The target is a MarR family winged helix-turn-helix transcriptional regulator from Pseudoalteromonas.

Target sequence: MNESPEDAFAQIVLEIFKVSGMLNTEGDIMAGEFGLSSARWKVLGATAQAAHTLTVSEIARIIGQSRQATQRLVDVMKKDLLLTVTDNPKHKRSKLVILTNKGETIYRQLWNKQLPWAAAGAEALTKSELYSTLSAMKKLSQHFAGN

Starting minibinder sequence: SFAEWALRRLRETSRAAVEYAREGKSLELARAYLRKFARGLGDALLFAPENREEIARAWRAVFGAVEGDPELREALREATREVRERFPGFFESV

All structures and effects on binding described here were predicted by computation, not measured.

## Mutant 1

What the binder mutation Arg39 to Ile did, in essence, was leave predicted binding as it was. From helix 2, the arginine had rested against target Ala48 and formed a salt bridge with target Glu104. Isoleucine touched Glu104 without pairing with its charge, while binder Phe47 gained a contact with target Trp111. The new packing may have offset the lost interactions. The starting sequence remained the working design.

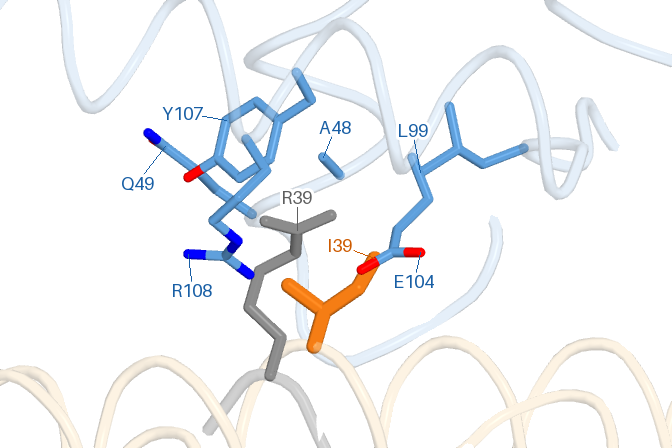
Arg39 to Ile, with the old side chain gray, the new one orange, and target residues, including Ala48, Glu104 and Tyr107, blue. Here and below, any dashes link polar atoms that lie close in one sampled model; only those that persist from model to model count as bonds in the text.

## Mutant 2

The paired substitutions Ala61 to Glu and Glu82 to Tyr enhanced predicted affinity for the target. Binder position 61, in helix 3, made no steady target contact in either form. In helix 4, tyrosine kept the glutamate's packing against target Arg108 but exchanged their salt bridge for a hydrogen bond to target Asn112. An aromatic ring offers arginine a broad surface to lie on, which may have helped, although neither mutation was tested alone. Both entered the working design.

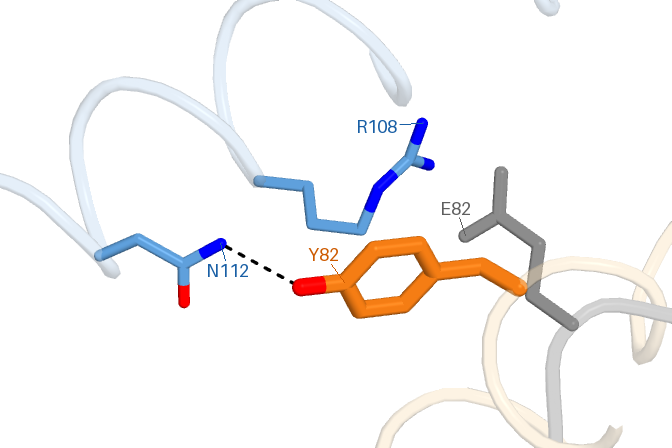
Glu82 to Tyr beside target Arg108 and Asn112.

## Mutant 3

After Ala21 to Leu, the binder was predicted to bind more tightly. Neither side chain at this helix 1 position had a lasting contact with the target, but the interface shifted elsewhere. Binder Ala16 settled against target Ala51 and His52, and binder Lys36 against target Ala50. Binder Glu12 left Ala51, and binder Glu28 and Tyr33 lost hydrogen bonds to target Thr84 and Thr53, respectively. The larger leucine may have acted indirectly, by adjusting how the binder's helices sat together. It was carried forward.

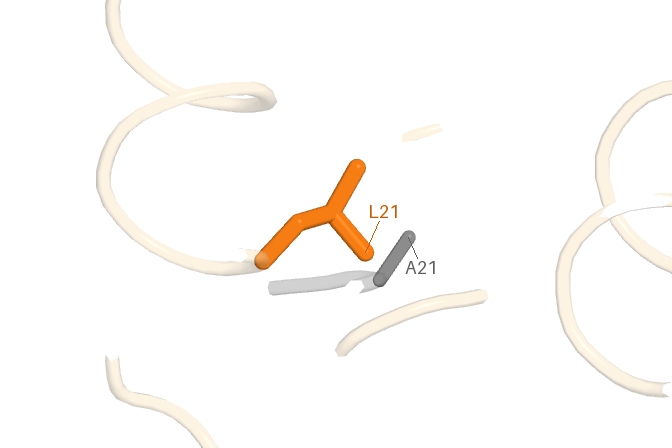
Ala21 to Leu, with no target residue near enough to be drawn.

## Mutant 4

As far as predicted binding went, Glu28 to Tyr with Lys36 to Phe was severely detrimental. In helix 2, Glu28 had hydrogen-bonded to target Thr86 and touched target Ile98. Lys36 had donated hydrogen bonds to the target backbone at Thr47 and Ala50 while lying along the loop from Ala50 to Thr53. The mutant could not be placed reliably on the target. Phenylalanine's side chain cannot donate such bonds, a plausible cause, though the two mutations were not separated. Neither was kept.

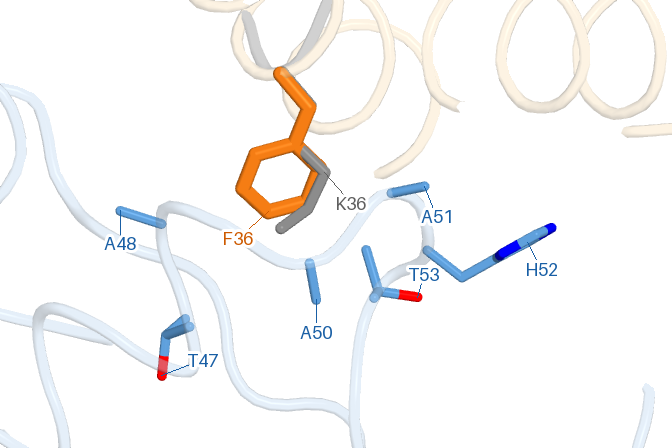
Lys36 to Phe, laid onto the earlier design's pose, near target Thr47, Ala50, His52 and Thr53.

## Mutant 5

Leu46 to Gln was predicted to leave complex formation unaffected. The helix 2 leucine had no persistent target partner, and glutamine only grazed target Leu115. The position seemed too peripheral for its polarity to matter, and the working design retained leucine.

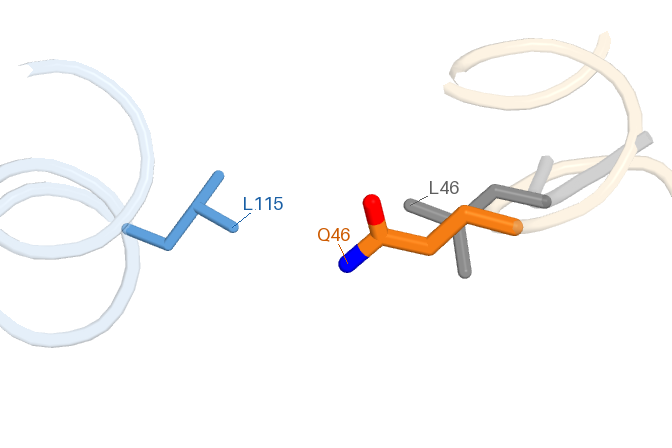
Leu46 to Gln near target Leu115.

## Mutant 6

With Leu29 to Ala and Arg35 to Ala in place, computed binding fell sharply. Both positions lay in binder helix 2. Leu29 had covered a target patch formed by Thr86, Pro89, Leu96 and Ile98. Arg35 had hydrogen-bonded to target Asn101 and the backbone of target Leu99, and leaned on target Glu104. No dependable arrangement of the mutant complex emerged. Methyl groups presumably could replace neither the nonpolar cover nor the long polar reach, but the share of each loss was unknown. Both mutations were discarded.

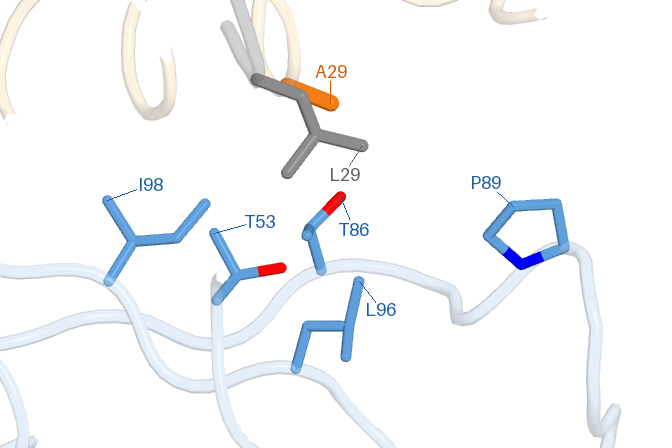
Leu29 to Ala among target Thr53, Thr86, Pro89, Leu96 and Ile98.

## Mutant 7

What Ala16 to Phe did was reduce predicted binding. Both side chains reached from helix 1 to target Ala51 and His52, and binder Glu28 even regained its hydrogen bond to target Thr84. The contacts therefore did not explain the decline, although a bulky ring may fit less comfortably so close to the target loop. Alanine stayed.

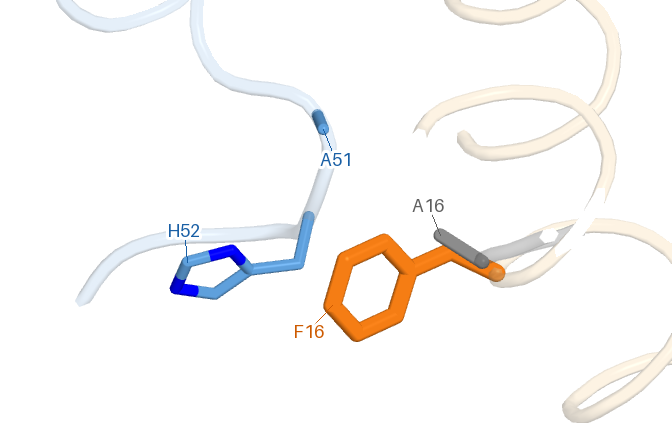
Ala16 to Phe beside target Ala51 and His52.

## Mutant 8

The Tyr82 to Phe substitution was neutral with respect to modelled affinity. Either ring lay against target Arg108, and the tyrosine's earlier hydrogen bond to target Asn112 was no longer evident in the working design. The hydroxyl thus appeared dispensable, suggesting that the ring supplied what this position contributed. The mutation was not adopted.

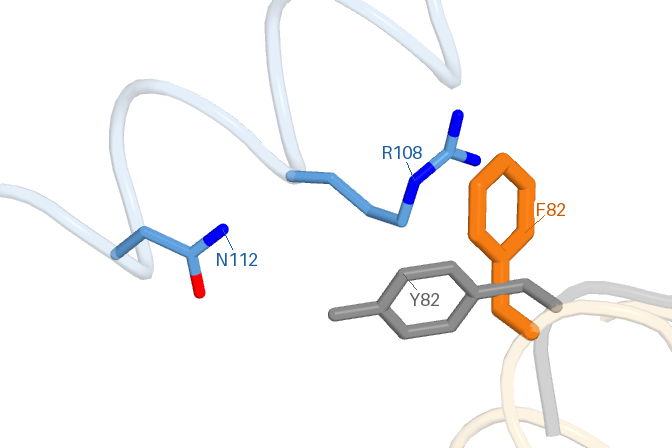
Tyr82 to Phe beside target Arg108 and Asn112.

## Mutant 9

After Arg39 to Ile was introduced again, now into the updated working design, the binder was expected to bind more tightly. Arginine had contacted target Ala48 and Tyr107 and formed a salt bridge with target Glu104, whereas isoleucine packed against all three. Binder Trp5 also reached target Gln49, and binder Tyr33 gained a hydrogen bond to target His52. Binder Glu28 shifted its packing from target Ile98 to Thr86, while binder Leu29 and Lys36 lost packing against target Thr86 and Ala50, respectively.

The same mutation had been neutral in the starting design, where isoleucine met only Glu104. The intervening mutations may have seated the binder so that a compact, branched side chain could also use the target's neighbouring methyl group and aromatic ring. Ile39 joined the working design.

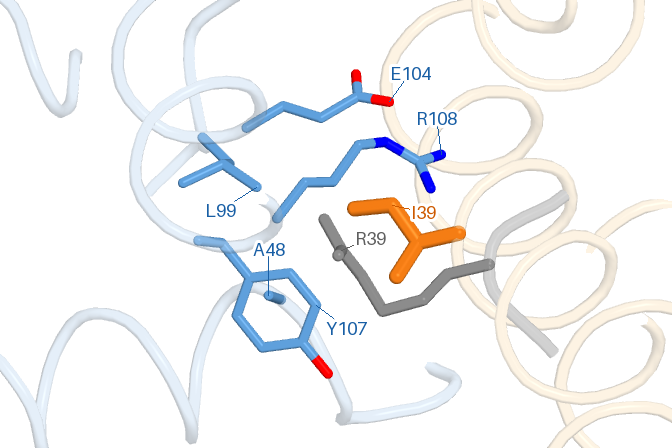
Arg39 to Ile among target Ala48, Leu99, Glu104, Tyr107 and Arg108.

## Mutant 10

For predicted binding to the target, Lys36 to Glu was strongly detrimental. The lysine had hydrogen-bonded to the target backbone at Thr47 and Ala50 and rested on target His52 and Thr53. The mutant had no trustworthy bound position. Backbone carbonyls at the end of a helix welcome an ammonium group, whereas a carboxylate offers them no donor and faces their partial negative charge. This single mutation supported the view that Lys36 was an anchor, and it was rejected.

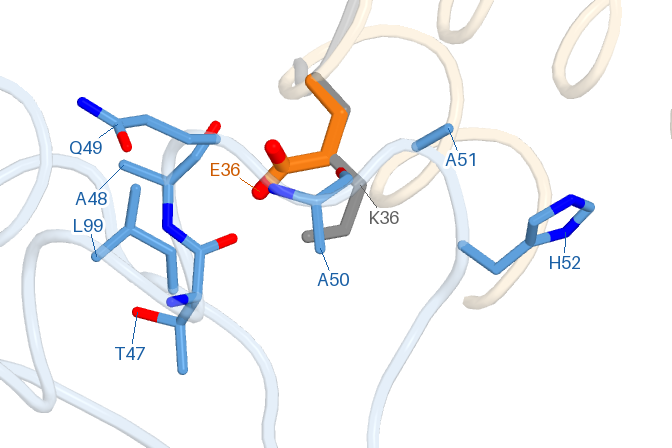
Lys36 to Glu, laid onto the earlier design's pose, near target Thr47, Ala48, Ala50 and His52.

## Mutant 11

Phe2 to Tyr left modelled complex formation unaffected. At the start of helix 1, phenylalanine had only brushed target Trp111 and Leu115, and tyrosine met both more fully. The closer contact brought no evident advantage, so the working design kept phenylalanine.

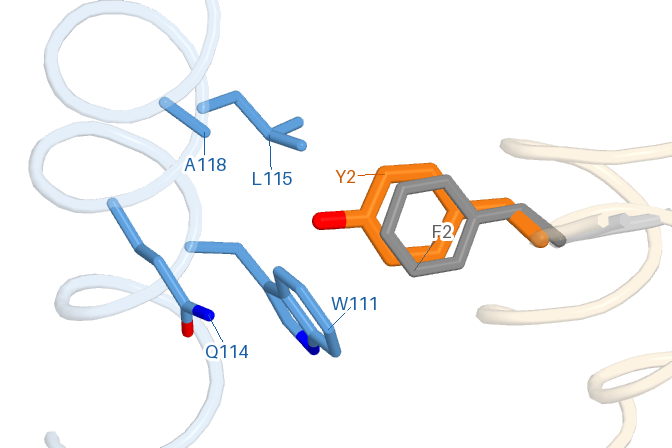
Phe2 to Tyr near target Trp111, Gln114, Leu115 and Ala118.

## Mutant 12

With Glu28 to Ile and Trp59 to Tyr in place, predicted binding stayed level. Isoleucine preserved the packing against target Thr86 but lost the hydrogen bond to it. Binder position 59, in helix 3, had no steady target contact with either ring. Unless the mutations compensated for each other, that hydrogen bond mattered little. Neither was carried forward.

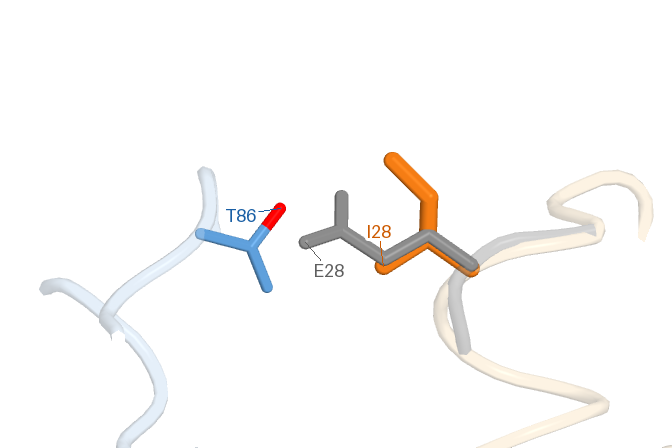
Glu28 to Ile beside target Thr86.

## Mutant 13

What Leu46 to Gln did, when repeated in the current working design, was leave computed binding unchanged. Unlike leucine, glutamine skimmed target Trp111 and Leu115, and binder Asp43 switched its hydrogen bond from target Tyr107 to Trp111. Glancing contacts and an exchange of partners apparently added nothing, and leucine again remained.

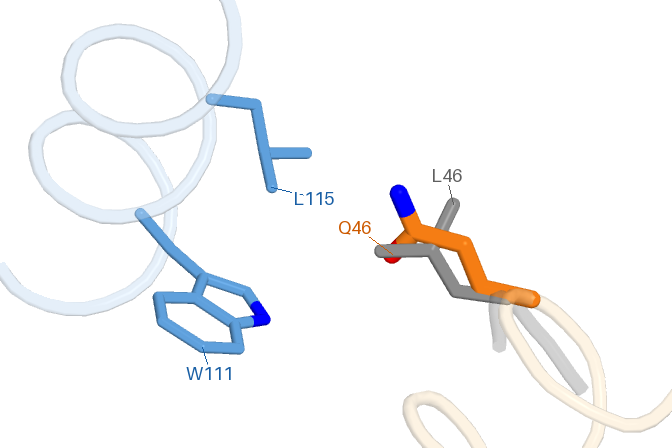
Leu46 to Gln near target Trp111 and Leu115.

## Mutant 14

The substitutions Ile39 to Arg and Asp43 to Glu together reduced predicted affinity. Arginine restored the salt bridge with target Glu104 and still touched target Ala48 and Tyr107. One turn along helix 2, the longer glutamate lost aspartate's hydrogen bond to Tyr107 and scarcely reached target Trp111.

Binder Glu28 and Leu29 recovered some packing, but binder Trp5 and Arg35 lost packing against target Gln49 and Leu99, respectively, and binder Tyr33 lost its hydrogen bond to target His52. Undoing the earlier gain at position 39 could have accounted for the decline, leaving the effect of Glu43 uncertain. Neither mutation was kept.

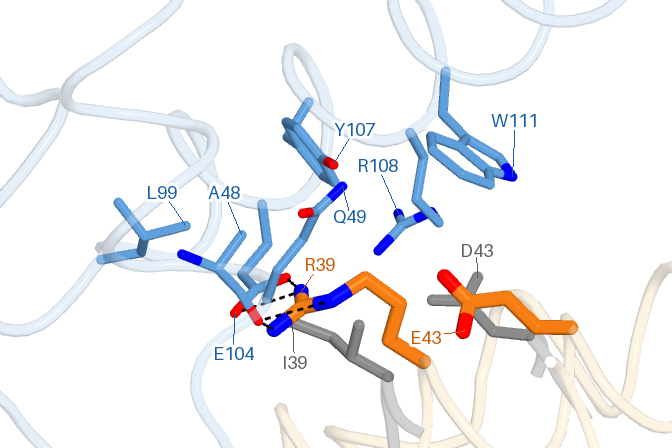
Ile39 to Arg and Asp43 to Glu near target Ala48, Glu104, Tyr107 and Trp111.

## Mutant 15

After Phe47 to Leu, the binder was expected to bind as before. Both side chains extended from helix 2 onto target Trp111 and Leu115, and binder Asp43 gained a hydrogen bond to Trp111. This nonpolar patch seemed to accept an aliphatic partner as readily as an aromatic one. The working design retained phenylalanine.

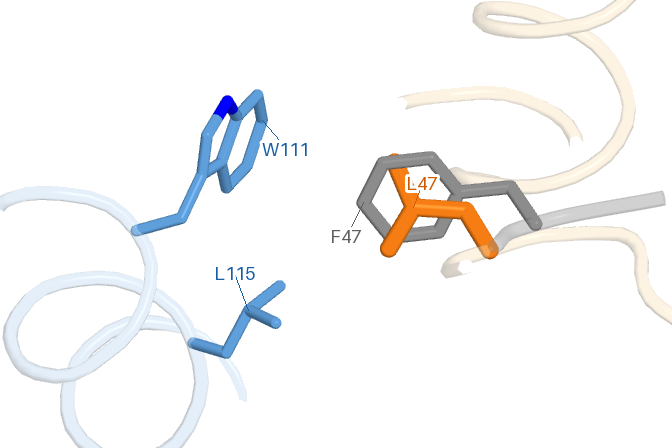
Phe47 to Leu against target Trp111 and Leu115.

## Mutant 16

As far as modelled binding went, Tyr33 to Thr with Ile39 to Trp was highly detrimental. In helix 2, Tyr33 had lain against target His52 and Thr53 and hydrogen-bonded to the histidine, whereas the short threonine held no steady contact. Tryptophan kept target Glu104 and Tyr107 as partners but met target Arg108 instead of Ala48. Binder Trp5 and Arg35 lost some packing, while binder Glu28 and Leu29 gained some. A gap at position 33, excess bulk at position 39, or both could have been responsible. The pair was discarded.

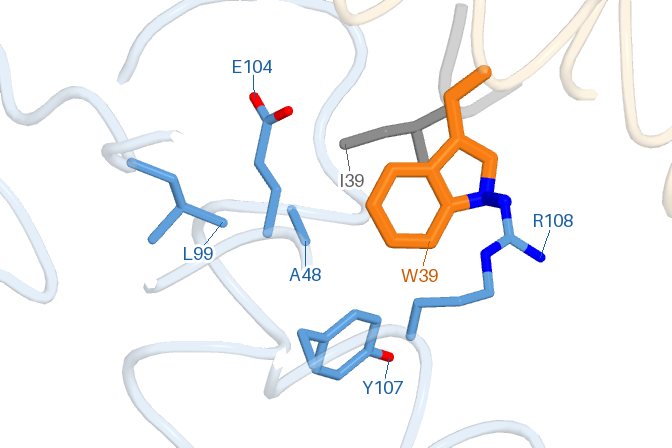
Ile39 to Trp among target Ala48, Leu99, Glu104, Tyr107 and Arg108.

## The design and its interface

The best design was mutant 9, which carried Ala21 to Leu, Arg39 to Ile, Ala61 to Glu and Glu82 to Tyr. It was predicted to bind far better than the starting design, through a confidently modelled interface.

Final sequence: SFAEWALRRLRETSRAAVEYLREGKSLELARAYLRKFAIGLGDALLFAPENREEIARAWREVFGAVEGDPELREALREATRYVRERFPGFFESV

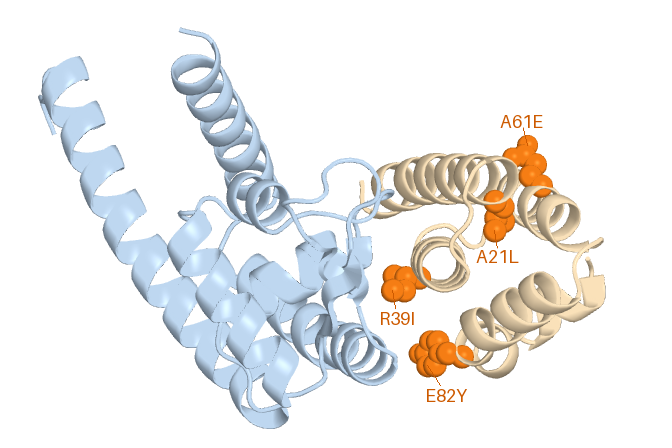
The final complex, with the target pale blue, the binder pale orange, and side chains that differ from the start as orange spheres.

The predictions favored an interface built on binder helix 2. The clearest preference was for lysine at position 36, donating hydrogen bonds to the target backbone. Isoleucine suited position 39, beside target Ala48, Glu104 and Tyr107, once the other three mutations were present. Binder Leu29 on a largely nonpolar patch, Tyr33 against target His52, and Arg35 bonding to the backbone of target Leu99 also appeared worth preserving, although each was changed only in a double mutant.

Around this core, the predictions favored a small residue at binder position 16 and leucine at 21, outside the contact surface. They accepted tyrosine or phenylalanine at 82 and phenylalanine or leucine at 47, and were indifferent to the mutations tried at 2 and 46. They disfavored charge reversal at 36, a bulky ring at 16, trimming 29 and 35 together, and shortening 33 while enlarging 39.